A binder for this site had to cover a largely greasy helical surface, rich in isoleucine, methionine and aromatic rings, while accommodating the charged and polar groups around it. The target was a pentatricopeptide repeat protein from Pentapetalae, and the starting point was a 69-residue minibinder.

Target: MLNKDGKAPDVFIMMQIIRCYCHAGDIDLALQTFETHINEGRPIAAELFVTLAEGAMTGYTEKGMQIAQDILVRMNERNYFVNSKLGSELLLVAAGEKTGGYTTANYIWDMMRVRKINPSFPAVEAYYQGLKDREIPEDDPRLLMVSKTYDRMNRFGNRPT

Starting binder: SSSDDDEAELAFLFSMANSLVDSDSDDDDDNFILFFIVDKLFEIIKKEPKNGPKSAYNKLISILLKLLQ

All structures and outcomes here were computed, and none was confirmed by experiment.

At the start, the binder's second helix laid F35, V38 and F42 along the target from P9 to H23. Its third helix set Y57, L60, I61, L64, L67 and L68 against the stretch from target D10 to A24, while binder K54 paired with target D26.

## Design 1: D39A and F42Y

These swaps left predicted binding essentially unchanged. Alanine gave up a marginal contact with target R19. Tyrosine stayed against target R19 and H23 and hydrogen-bonded to the histidine, but left C20, perhaps an even trade. The starting design remained the current lead.

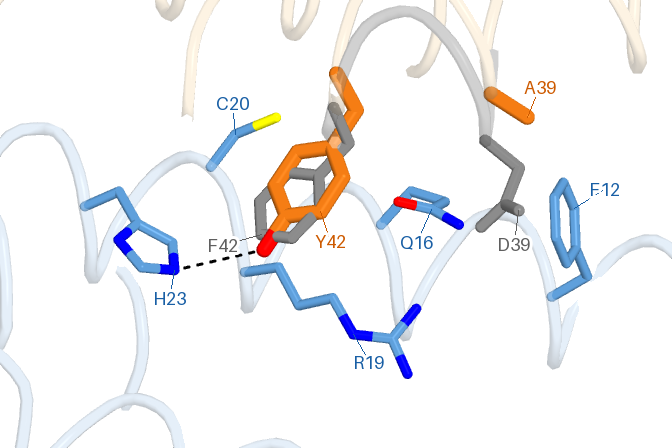
F42Y and D39A near target R19, C20 and H23, with old side chains gray, new ones orange and target residues blue. Only one of the repeated predictions is pictured each time, with dashes for its possible hydrogen bonds; the text follows the consensus of the predictions, so the two can differ.

## Design 2: F35W and Y57H

This pair underperformed badly in silico. The binder took a different pose, with W35 against target M1, F12 and Q16. Y57 had covered target C20, H23 and A24, whereas the smaller, more polar histidine found no stable partner.

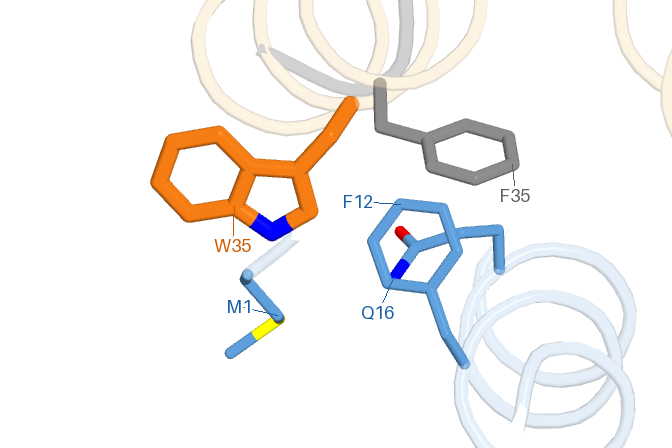
F35W with target M1, F12 and Q16, the old binder superposed on the new pose.

## Design 3: D39S and L60E

The combination was predicted to impair binding severely. In an altered pose, S39 hydrogen-bonded to target Q16, but E60 lost leucine's contact with target C20. A carboxylate was probably a poor match for that nonpolar spot.

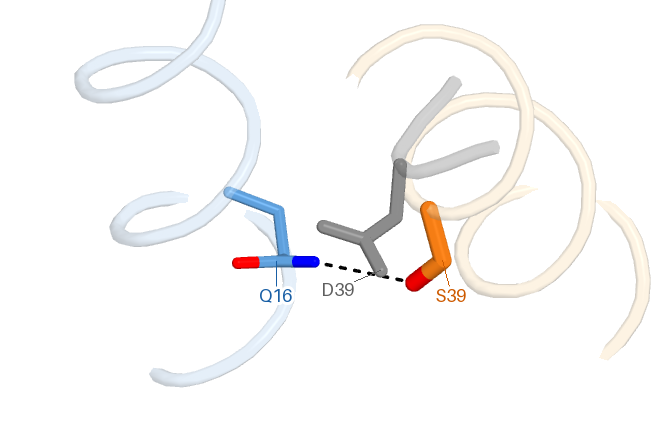
D39S with target Q16, the old binder superposed on the new pose.

## Design 4: S23A and F35W

This design outperformed the start in silico and became the current lead. Position 23 made no lasting target contact before or after. The larger ring of W35 kept target F12 and I13 and exchanged P9 for A8 and Q16. Binder D26 gained a salt bridge to target K7, while binder V38 and L67 loosened their contacts. Tryptophan was the likelier contributor, though never tested alone, which cast suspicion on Y57H in design 2.

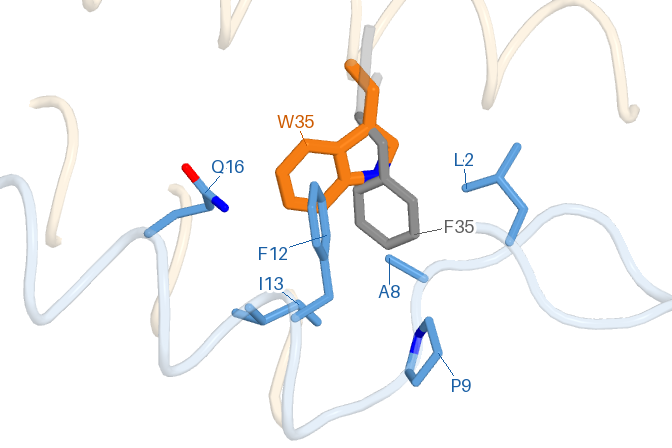
F35W among target A8, P9, F12, I13 and Q16.

## Design 5: I61W and L67F

These swaps were expected to hurt greatly, and no reliable pose emerged. I61 had nestled against target C20 and Y21, while L67 only grazed target I13. The added bulk may not have fitted.

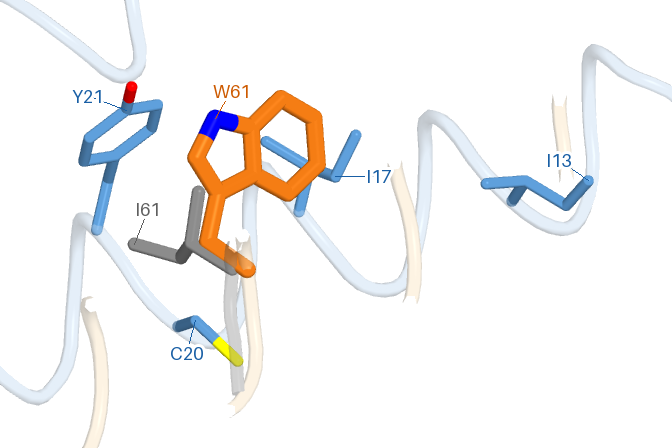
I61W near target C20 and Y21, the variant superposed on the earlier pose.

## Design 6: F42M and L64P

Predicted binding was severely impaired, with no trustworthy placement of the binder. F42 had rested on target R19, C20 and H23, and L64 on target I13, Q16 and I17. Proline plausibly disrupted the third helix as well as removing that leucine.

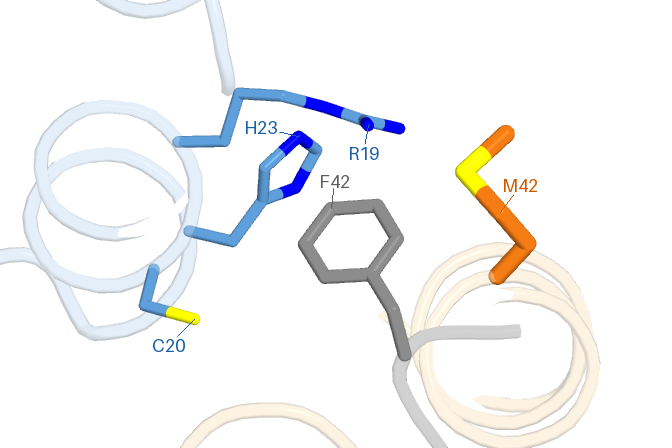
F42M near target R19, C20 and H23, the variant superposed on the earlier pose.

## Design 7: L60I and L68R

The pair underperformed the current lead in silico. I60 still met target C20. R68 kept target I13 and M14 and formed a salt bridge with target D10, but came close to target R42, where repulsion may have offset the gain. Binder F42 also lost target H23.

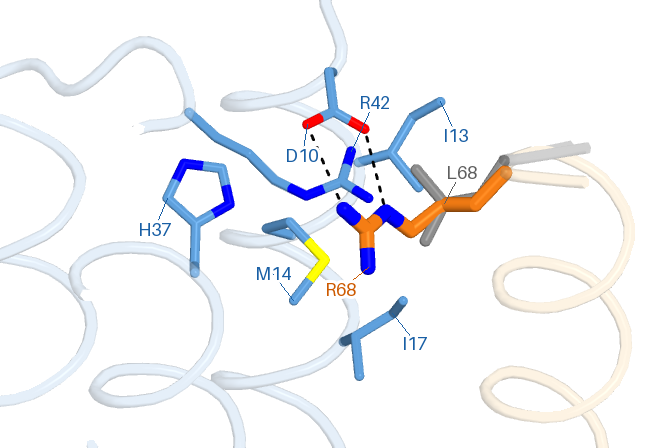
L68R among target D10, I13, M14 and R42.

## Design 8: Y57F and L67G

Together these were predicted to impair binding. Without the hydroxyl, F57 held target H23 and A24 but lost C20. G67 only brushed target D10 and I13, and glycine may have loosened the helix. The pose shifted, moving binder W35 from target A8 and I13 toward M15 and R19 and breaking the salt bridge to target K7.

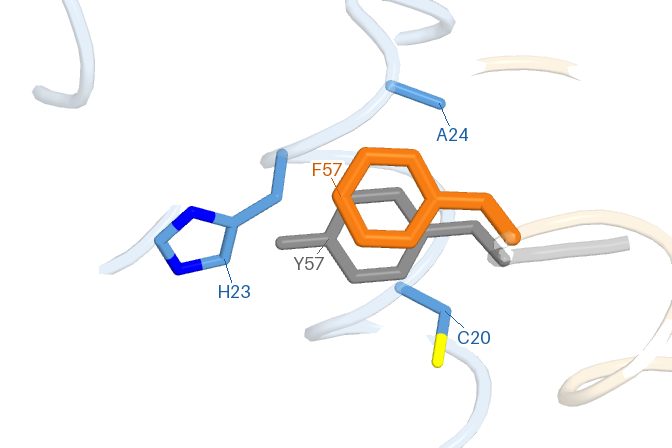
Y57F beside target C20, H23 and A24.

## Design 9: F42Q and L65S

This design performed about as well as the current lead in silico and did not replace it. Q42 only skimmed target Q16 and R19, S65 kept little of leucine's contact with target I17, and the pose shifted. The contacts did not explain this tolerance, but a ring at position 42 was evidently not essential.

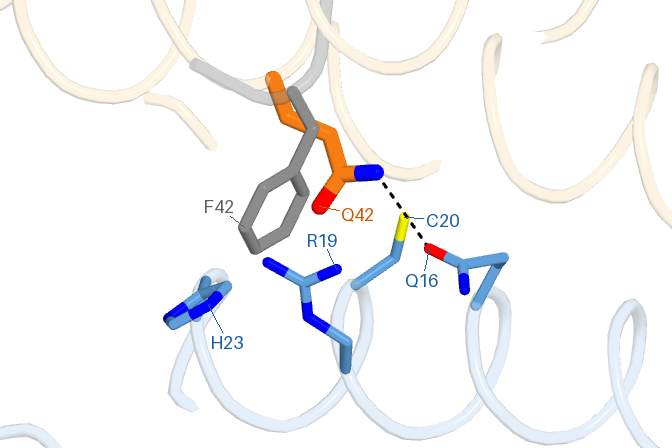
F42Q near target Q16, R19, C20 and H23.

## Design 10: F42L and K46Q

These changes were expected to hurt. Both F42 and K46 had leaned on target H23, whereas L42 made only glancing contact with target Q16 and C20, and Q46 with target R19 and H23. Binder W35 also lost target Q16. Thinner coverage overall may have been the cost.

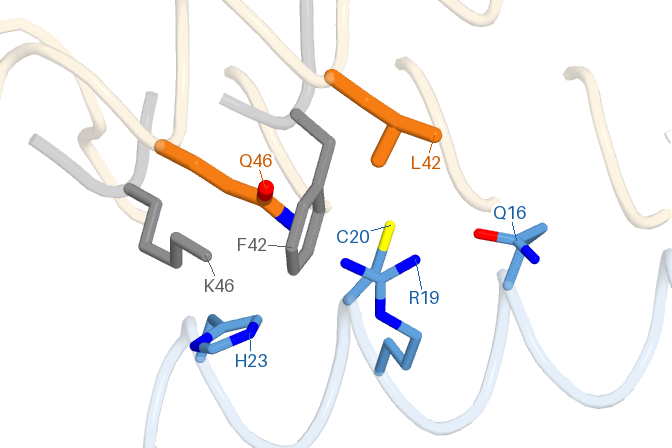
F42L and K46Q near target Q16, R19, C20 and H23.

## Design 11: S25V and K54Q

The variant underperformed in silico. Valine, like serine, lay just within reach of target K7. Q54 reduced the salt bridge with target D26 to a hydrogen bond, suggesting that the positive charge had been useful.

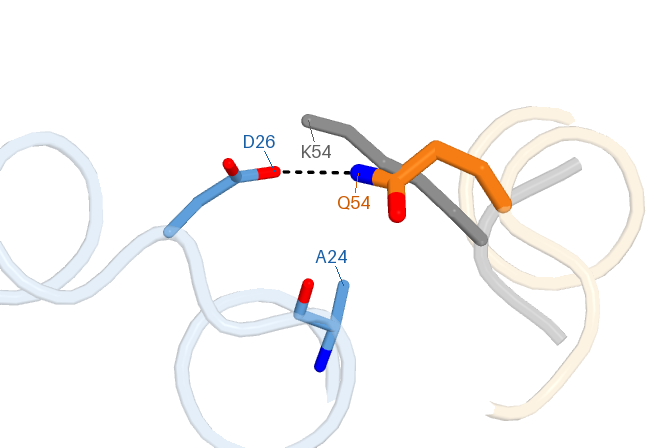
K54Q beside target A24 and D26.

## Design 12: D24Y and F42I

This pairing was predicted to impair binding. Y24 left the edge of target K7 to lie against P9 and I13, and I42 retained only target H23. As the pose shifted, binder N31 and L34 reached target F12, but binder W35 lost target A8 and I13, and the salt bridge to target K7 broke. The new contacts apparently did not compensate.

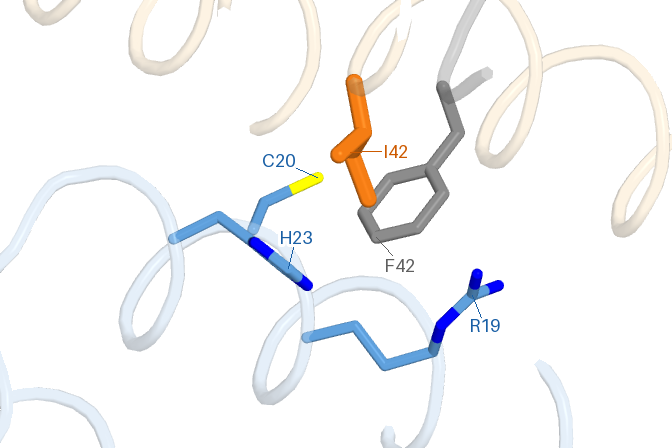
F42I near target R19, C20 and H23.

## Design 13: F42Y and L68M

These conservative swaps were expected to hurt. Y42 kept phenylalanine's partners and added a hydrogen bond to target H23, while M68 still met target D10, I13 and M14. The contacts offered no explanation, although the neutral result of design 1 pointed tentatively to the flexible methionine.

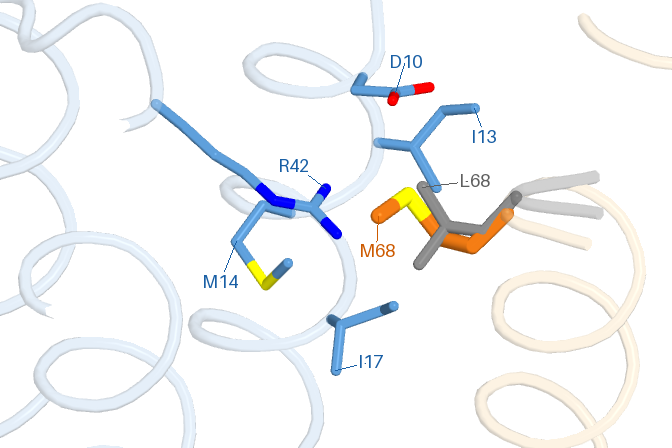
L68M among target D10, I13 and M14.

## Design 14: F42N and L64I

The design underperformed drastically in silico, yielding no dependable pose. Since glutamine had been tolerated at position 42, the β-branched isoleucine may have been at fault, fitting target I13, Q16 and I17 less well than leucine. Neither swap was isolated.

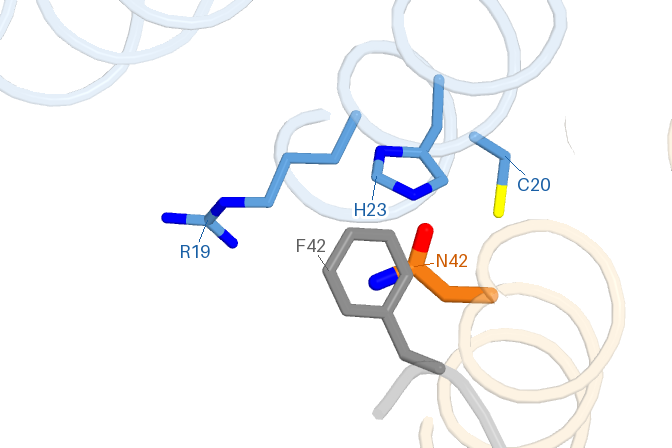
F42N near target R19, C20 and H23.

## Design 15: F42H and Y57S

These swaps were predicted to impair binding heavily, and the binder could not be placed with confidence. Both altered rings that had flanked target C20 and H23. As in design 2, losing the broad face of Y57 was a plausible cause.

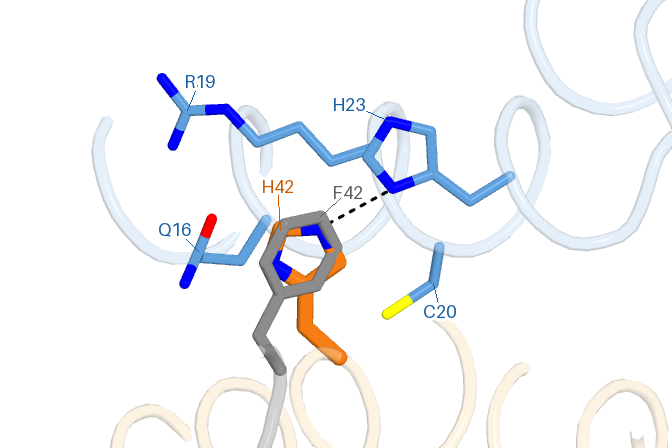
F42H near target Q16, R19, C20 and H23.

## Design 16: L60V and L68Q

The pair was expected to hurt. V60 maintained contact with target C20, but Q68 traded target D10 and M14 for I17, keeping I13. Binder F42 lost target H23 and binder L65 lost target I17. A polar amide probably suited this greasy patch less well than leucine.

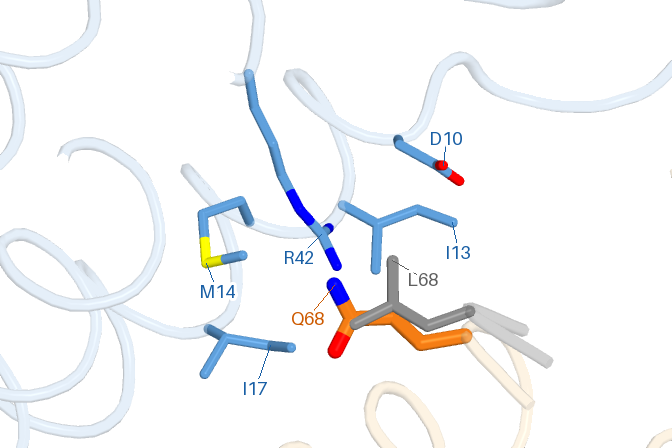
L68Q near target D10, I13, M14 and I17.

## Design 17: S25R and L68V

This variant underperformed the current lead in silico. R25 lost serine's faint contact with target K7, possibly through repulsion. The shorter V68 held target I13 and M14 but no longer reached D10.

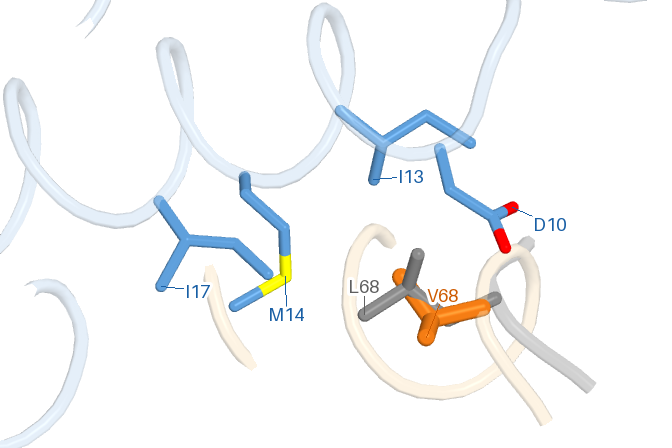
L68V near target D10, I13 and M14.

## Design 18: N58Y and L65K

These swaps were predicted to improve binding, and both were kept. N58 had made no persistent target contact, whereas tyrosine lay against target Y21 and A24 and hydrogen-bonded to target D26. K65 gave up leucine's packing with target I17, only brushing it and Y21. The gain probably came from tyrosine, whose ring and hydroxyl suited this mixed edge, though it was not tested alone.

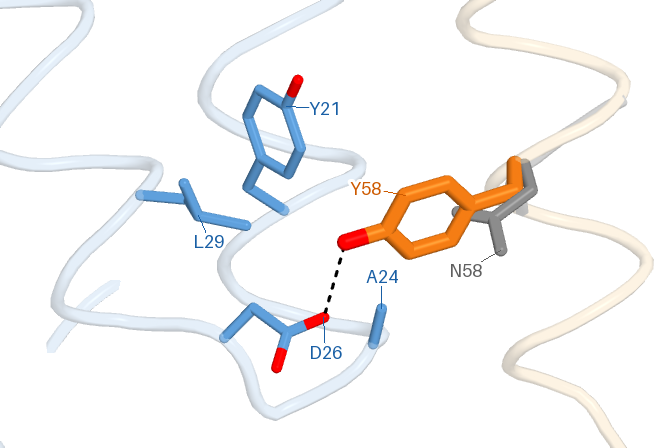
N58Y among target Y21, A24, D26 and L29.

## The final design

Design 18 was the best overall, carrying S23A, F35W, N58Y and L65K. It outperformed the start in silico, and its interface was predicted with confidence.

Final binder: SSSDDDEAELAFLFSMANSLVDADSDDDDDNFILWFIVDKLFEIIKKEPKNGPKSAYYKLISILKKLLQ

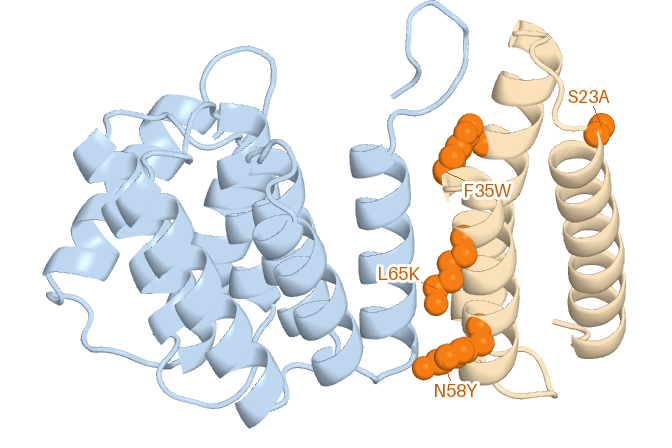
The final complex, with the target pale blue, the binder pale orange and side chains that differ from the start as orange spheres.

## What this target wants

The predictions favored a nonpolar core of binder L60, I61, L64 and L68 over target I13, M14, I17, C20 and Y21, with large aromatics at either end. Binder W35 covered target A8, F12, I13 and Q16, while binder Y57 and Y58 covered the region from target C20 to D26. Position 42 was more permissive, though no replacement for phenylalanine brought a gain. At the rim, the favored design had complementary charges, with binder K54 facing target D26 and binder D24 and D26 facing target K7.

With the caveat that swaps always came in pairs, the predictions argued against shrinking Y57, neutralizing K54, placing an acid at 60 or a bulky ring at 61, putting proline or glycine in the third helix, and replacing L64 or L68 even conservatively.